The target, a bacterial DUF5615 domain-containing protein: MSVHVLVDMNLTPNWVGYFATHGIDSTHWSTVGDPAAPDTELMEWARINHAAIFTYDLDFGTALALTGAAGPSVIQLRGRDVLPSQAGSTVVKVLQKYAAEIEAGALVVIDETRLRVRILPLGD

The starting binder, a 112-residue nanobody: EVQLVESGGGLVQAGGSLRLSCVASGITFGDGYMAWYRQPPGNERDWVATIFRGETEYADSVKGRFTVSRDNAKNTLYLQMNSLEPEDTATYYCWDFKHKIWGQGTLVTVSS

Co-folded model of the target and the binder:
């Protein structure tokens, strides 16, 4: 359990409590930053704090591609179910299973609609 | 133009009730991944409640007193606030998680 999770503004703050019950340290952006902040500010915070970004927004994937291997890990939740009560067990399972990849730098795409998880390592 | 407009705020005595509304224009709520936040005077915005497809979540400080709901036919999000306390005094904002947009806010003042 070496990676912290930064929850983006497009996901409910209730994820923080849910992650805590599963031994995953996390912070919701609304408690540490400006809710109107650009994605680049969230990415910089995550890099400095050795955190992975958990988001419902595809724009992080685009921004991450522009930064290459220097960007933080990003965990994208895609699909129709975004609450902890709906997607929580799947998200936690993915975070636990791929913790090493996430710590090393990865774009992780969790597609609930297609029942897929894709791990795209950043850089080398 | 995409806008969220809150209404229903005002001055109310402790123990009273108010119902806030948030009407969207330029978008439809669809699955309605929405939240209420509030900003007490001189403080940060705090999460109050989330709704998605009829599933709801509440901050501990309002659980049992506040109820979030949605009327898709009217493209409107509601917050029913009961048993109001002076610490509930704040500007209340609705938030659309998908589009990352705020409303302009509606002020609720709870007097003792």
């Amino acid at each position: 359990m070496s990676v912290h999770v930064l929850v983006d503004m497009n996901l409910t703050p209730n994820w923080v409590g849910y992650f805590a019950t599963h031994g995953i340290d996390s912070t919701h952006w609304s408690t540490v930053g400006d809710p109107a902040a650009p994605d680049t500010e969230l990415m910089e915070w995550a890099r400095i704090n050795h955190a992975a970004i958990f988001t419902y927004d595809l724009d992080f994937g685009t921004a991450l591609a522009l930064t290459g291997a220097a960007g933080p890990s990003v965990i994208q939740l895609r699909g129709r179910d975004v609450l902890p009560s709906q997607a929580g067990s799947t998200v936690v399972k993915v975070l636990q299973k791929y913790a090493a990849e996430i710590e090393a730098g990865a774009l992780v795409v969790i597609d609930e609609t297609r029942l897929r998880v894709r791990i795209l390592p950043l850089g080398d | 133009e995409v806008q969220l407009v809150e209404s229903g705020g005002g001055l109310v005595q402790a123990g009273g009730s108010l119902r806030l509304s948030c009407v969207a224009s330029g978008i439809t709520f669809g699955d309605g991944y929405m939240a209420w936040y509030r900003q007490p005077p001189g403080n940060e915005r705090d999460w109050v409640a989330t709704i998605f497809r009829g599933e709801t979540e509440y901050a501990d400080s309002v659980k049992g007193r506040f109820t979030v709901s949605r009327d898709n036919a009217k493209n409107t999000l509601y917050l029913q606030m009961n048993s109001l306390e002076p610490e509930d005094t704040a500007t209340y904002y609705c938030w659309d998680f998908k589009h990352k947009i705020w409303g302009q806010g509606t002020l609720v003042t709870v007097s003792s």

The site centers on the target's loop from Asp8 to Thr12, the helical Pro13 and Asn14 just after it, and another loop from Arg80 to Leu83. Numbering is sequential along each chain and follows no antibody scheme. Substitutions are always in the binder, and target residues are identified as such. All structures and outcomes are computed, with no experiment behind them.

## Positions 50 and 97

Is a variant with aspartate in place of Thr50 and valine in place of Phe97 likely to gain or lose affinity?

It is predicted to lose affinity. Thr50 hydrogen-bonds to target Thr12, and Phe97 lies against target residues Asn10 through Pro13. The variant cannot be placed reliably, but valine probably covers less of that stretch.

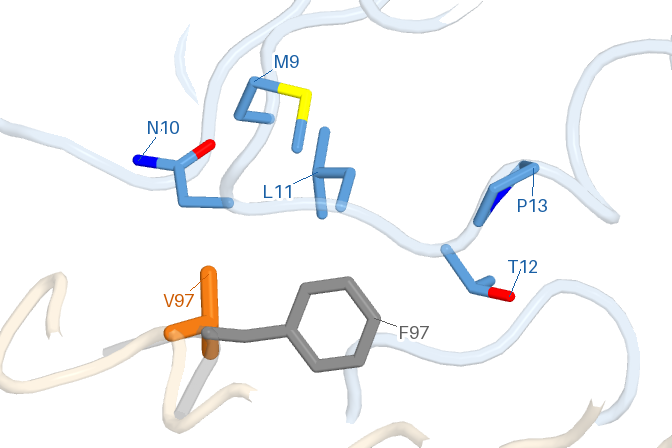
Valine (orange) in place of Phe97 (gray), overlaid on the earlier pose beside target Met9 through Pro13 (blue). In every panel, a dashed line is a polar contact in that particular model; the text goes by what most predictions agree on, which may be fewer bonds.

## Positions 52 and 95

With glutamate in place of Phe52 and leucine in place of Trp95, is binding better or worse?

Far worse, by prediction, with no dependable pose. Phe52 rests on target Arg80, Val82 and Leu83, while Trp95 touches target Met9 and hydrogen-bonds to its backbone. Leucine's side chain cannot form that bond, which may contribute.

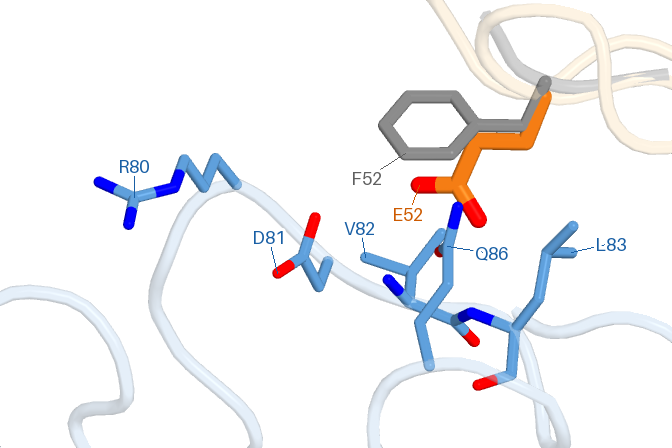
Glutamate in place of Phe52, overlaid on the earlier pose near target Arg80 through Leu83.

## Positions 33 and 52

What do lysine in place of Tyr33 and isoleucine in place of Phe52 do to binding?

They greatly weaken predicted binding. Tyr33 meets target Leu11, Tyr56, Val82 and Leu83 and bonds to the target's Thr12 backbone. The new contacts are uncertain, though a charge may suit this greasy patch poorly.

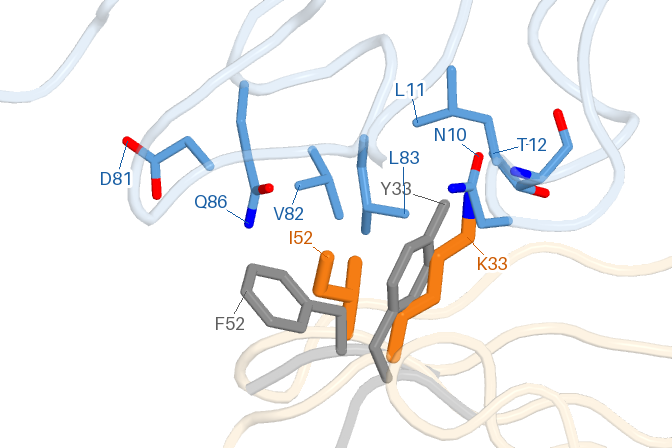
Lysine and isoleucine in place of Tyr33 and Phe52, overlaid on the earlier pose near target Leu11, Val82 and Leu83.

## Positions 33 and 52 again

Does a variant with proline in place of Tyr33 and tyrosine in place of Phe52 gain or lose affinity?

It gains predicted affinity and becomes the best design so far. Tyr52 keeps the ring's packing and adds a hydrogen bond to the backbone of target Arg80. However, Pro33 only grazes target Val82, and binder Arg53 loses its bond and packing with target Arg80. The new bond may help, but the contacts do not fully explain the gain.

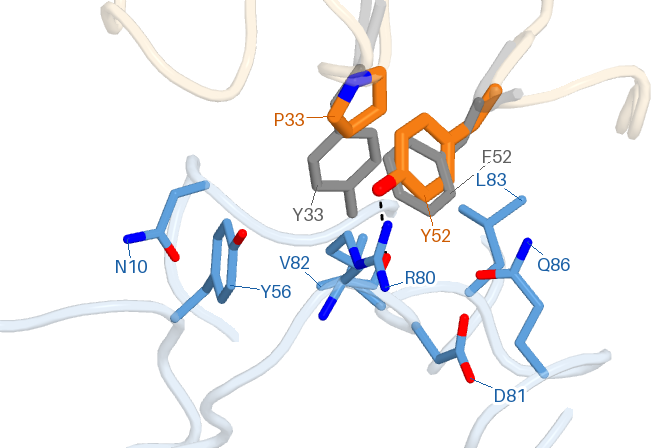
Proline and tyrosine in place of Tyr33 and Phe52, near target Arg80, Val82 and Leu83.

## Positions 52 and 57

Would phenylalanine in place of Tyr52 and aspartate in place of Glu57 make binding weaker or stronger?

Much weaker is the prediction, and the pose is unresolved. Phenylalanine lacks tyrosine's hydrogen-bonding hydroxyl. Glu57 bonds to target Thr12 and Asn14, which the shorter aspartate may struggle to reach.

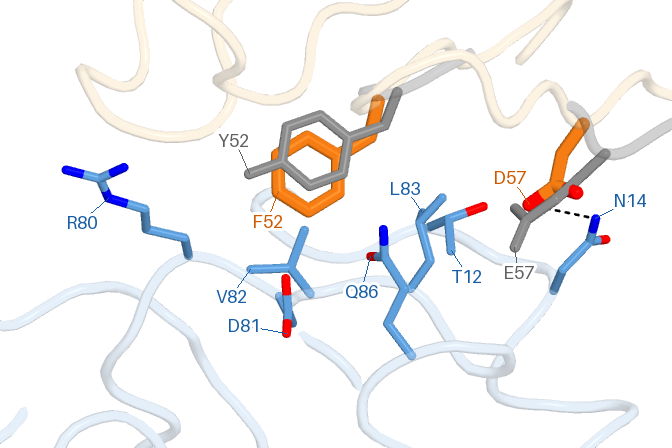
Phenylalanine and aspartate in place of Tyr52 and Glu57, near target Thr12, Asn14 and Arg80.

## Positions 55 and 95

Is affinity likely to rise or fall with valine in place of Glu55 and leucine in place of Trp95?

It is expected to fall sharply, with no trustworthy pose. Glu55 leans on target Leu83. Both Leu95 variants fare badly, hinting that tryptophan's hold on target Met9 matters, though neither isolates it.

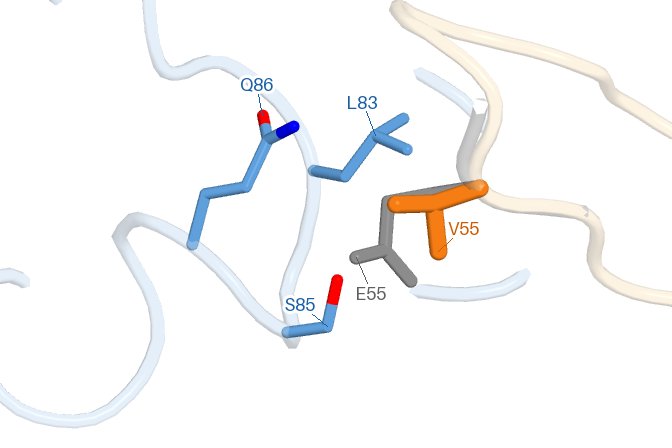
Valine in place of Glu55, overlaid on the earlier pose near target Leu83, Ser85 and Gln86.

## Positions 52 and 100

Does a variant with aspartate in place of Tyr52 and arginine in place of Lys100 bind better or worse?

Far better, as modelled, so both join Pro33 in the best design so far. Asp52 touches only target Leu83, while binder Arg53 regains its bond to the target's Arg80 backbone. Arg100 keeps lysine's salt bridge to target Asp8 and contact with target Asn10, but drops the bridge to target Asp39.

A small acid may leave Arg53 room and offset nearby positive charge; the earlier Glu52 is longer and comes with the loss of Trp95. Neither substitution can be credited alone.

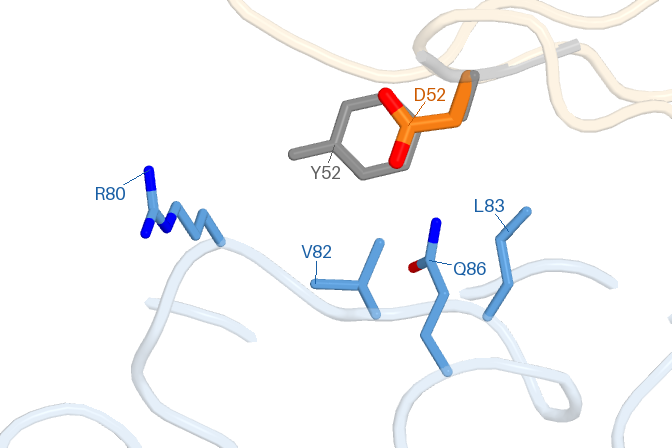
Aspartate in place of Tyr52, near target Arg80, Val82 and Leu83.

## Positions 97 and 100

How do tryptophan in place of Phe97 and lysine in place of Arg100 affect binding?

Predicted binding weakens greatly, and no clear pose emerges. Tryptophan may crowd the target's Asn10 to Pro13 stretch, and lysine lacks arginine's broad charged group for pairing with target Asp8.

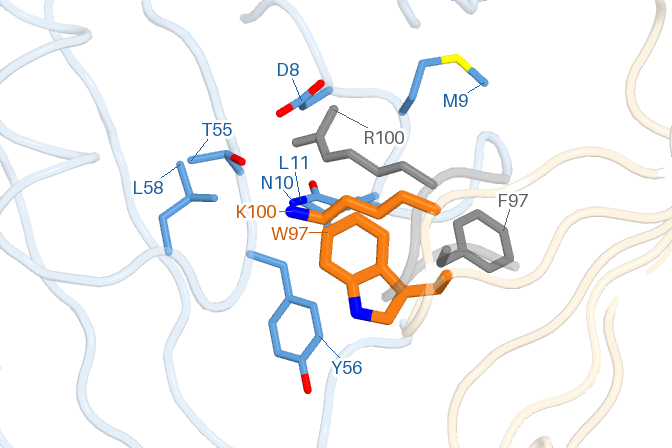
Tryptophan and lysine in place of Phe97 and Arg100, overlaid on the earlier pose near target Asp8 through Leu11.

## Positions 57 and 97

Is affinity gained or lost with tryptophan in place of Glu57 and aspartate in place of Phe97?

Much of the computed affinity is lost. The placement is doubtful, but tryptophan probably cannot reproduce the bonds to target Thr12 and Asn14, and aspartate puts charge where a ring meets target Leu11 and Pro13.

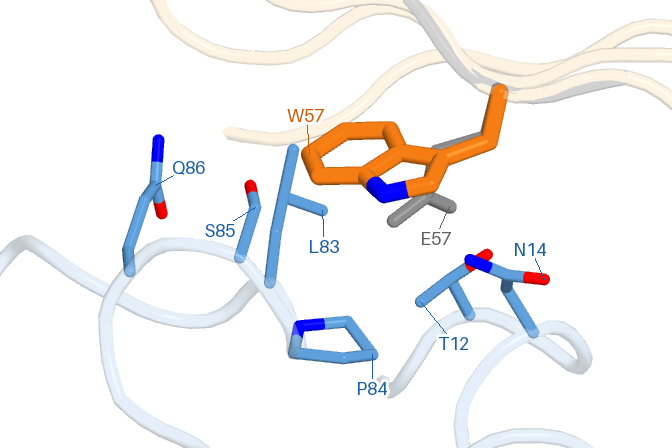
Tryptophan in place of Glu57, overlaid on the earlier pose near target Thr12, Asn14 and Leu83.

## Positions 53 and 55

Would tyrosine in place of Arg53 and aspartate in place of Glu55 give weaker or stronger binding?

Much weaker binding is expected, without a settled pose. Arg53 bonds to the target's Arg80 backbone and forms a salt bridge with target Asp81, which neutral tyrosine cannot replace. Glu55 only brushes the target, making Arg53 the likelier loss.

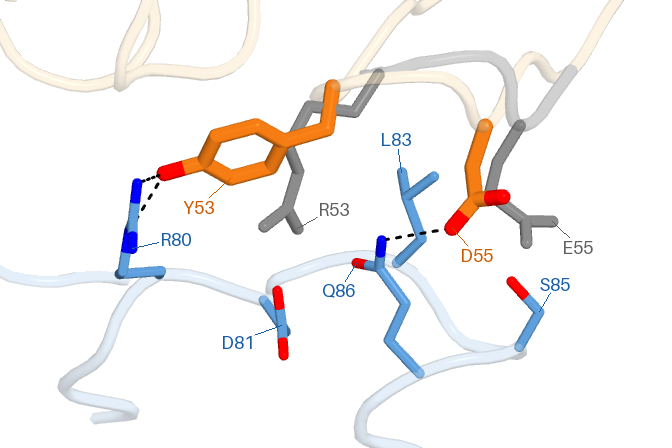
Tyrosine and aspartate in place of Arg53 and Glu55, near target Arg80, Asp81 and Leu83.

## Positions 33 and 100

Are alanine in place of Pro33 and isoleucine in place of Arg100 likely to raise or lower affinity?

They lower predicted affinity steeply and leave the pose uncertain. Isoleucine cannot pair with the charge of target Asp8, and alanine may loosen the loop where Pro33 now rests on target Val82.

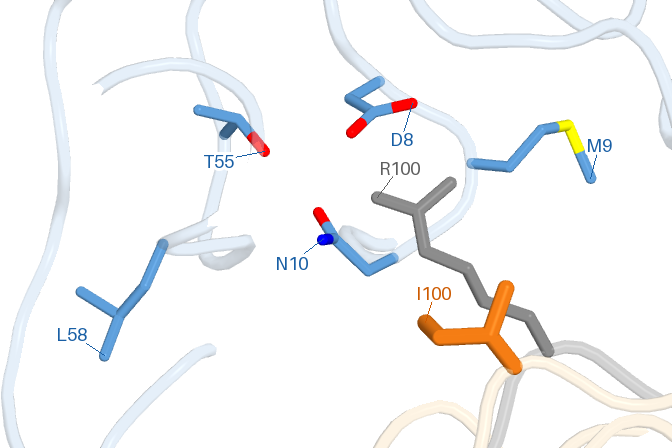
Isoleucine in place of Arg100, near target Asp8 and Asn10.

## Positions 52 and 97

Is binding better or worse with lysine in place of Asp52 and threonine in place of Phe97?

Far worse, by computation. No reliable contacts are available, but lysine may repel binder Arg53 and target Arg80, while threonine offers less surface to target Leu11 and Pro13.

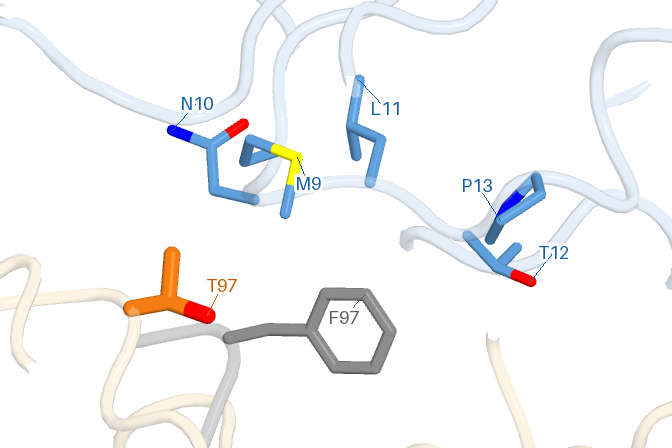
Threonine in place of Phe97, near target Met9 through Pro13.

## Positions 57 and 97 again

What happens to binding with tyrosine in place of Glu57 and aspartate in place of Phe97?

Modelled binding drops heavily, with no firm pose. Tyrosine can hydrogen-bond, but it either fits target Thr12 and Asn14 poorly or cannot make up for the missing Phe97 ring.

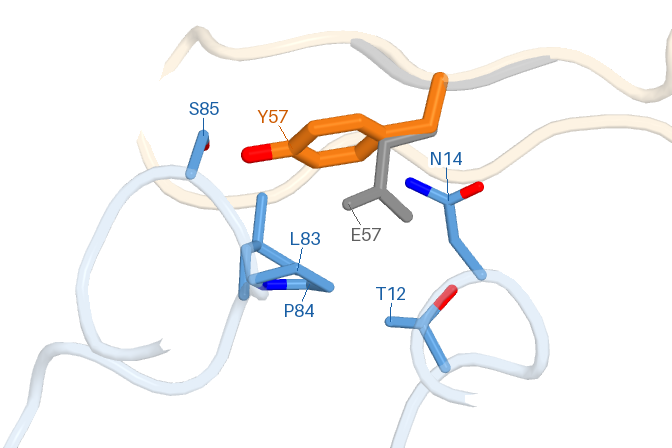
Tyrosine in place of Glu57, overlaid on the earlier pose near target Thr12, Asn14 and Leu83.

## Positions 55 and 100

Does affinity grow or shrink with proline in place of Glu55 and lysine in place of Arg100?

Predicted affinity shrinks greatly. Pro55 sits against target Leu83, which Glu55 only skims. Lys100 trades arginine's contacts with target Asp8 and Asn10 for a salt bridge to target Asp39 and packing against target Leu58. Leaving the Asp8 loop may be costly, as may proline's rigidity.

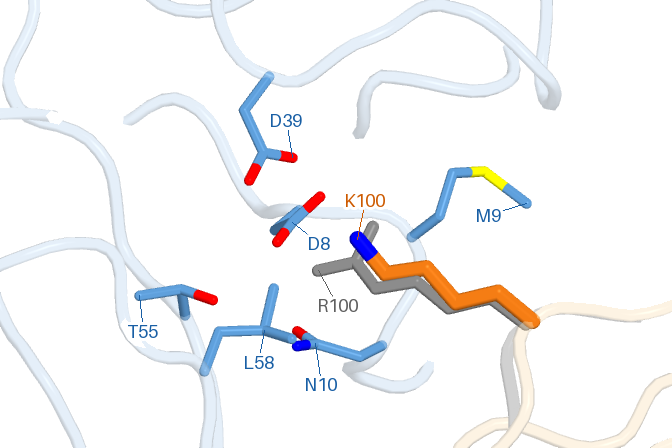
Lysine in place of Arg100, near target Asp8, Asn10, Asp39 and Leu58.

## Another pairing at 57 and 97

Would a variant with tryptophan in place of Glu57 and asparagine in place of Phe97 bind more weakly or more strongly?

Far more weakly, by prediction, and its position is unclear. Neutral asparagine does not rescue the Trp57 design, suggesting that charge beside target Leu11 and Pro13 is not the only problem in the Asp97 version.

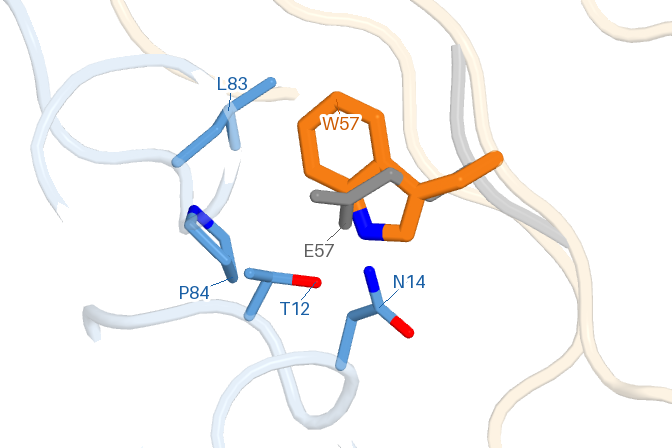
Tryptophan in place of Glu57, overlaid on the earlier pose near target Thr12, Asn14 and Pro84.

## Positions 50 and 97 again

Is a gain or loss likely with serine in place of Thr50 and tyrosine in place of Phe97?

A large loss of affinity is predicted, with no convincing pose. The substitutions merely remove a methyl beside target Thr12 and add a hydroxyl to the ring, suggesting a tight fit at one or both positions.

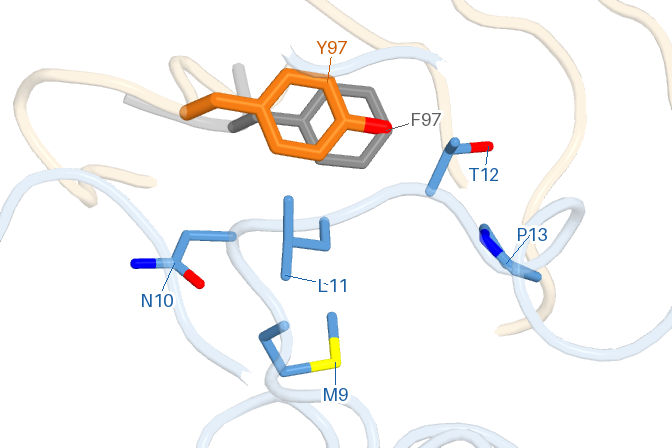
Tyrosine in place of Phe97, near target Met9 through Pro13.

## What does this target want?

The best design overall carries Pro33, Asp52 and Arg100 and is predicted to bind far better than the start: EVQLVESGGGLVQAGGSLRLSCVASGITFGDGPMAWYRQPPGNERDWVATIDRGETEYADSVKGRFTVSRDNAKNTLYLQMNSLEPEDTATYYCWDFKHRIWGQGTLVTVSS

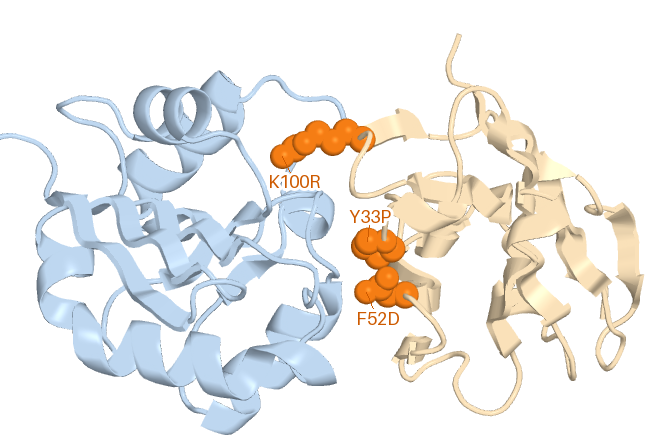
The final complex, with the target pale blue, the binder pale orange and the substituted side chains as orange spheres.

The predictions favor aromatic cover along the target's Met9 to Asn14 stretch: binder Trp95 and Trp102 on target Met9, Phe97 across the middle, and binder Tyr37 and Trp47 on target Pro13. They also favor hydrogen bonds from binder Thr50 to target Thr12, and from the long acid Glu57 to target Thr12 and Asn14. Binder Arg100 and Arg53 pair with target Asp8 and Asp81, respectively, while the binder's compact Pro33 and Asp52 meet target Val82 and Leu83.

The predictions discourage replacing Phe97, even with another aromatic, shrinking Trp95, making position 57 shorter or aromatic, putting lysine at 33 or 52, and removing either arginine. Because every variant changes two positions, each single-residue preference remains an inference.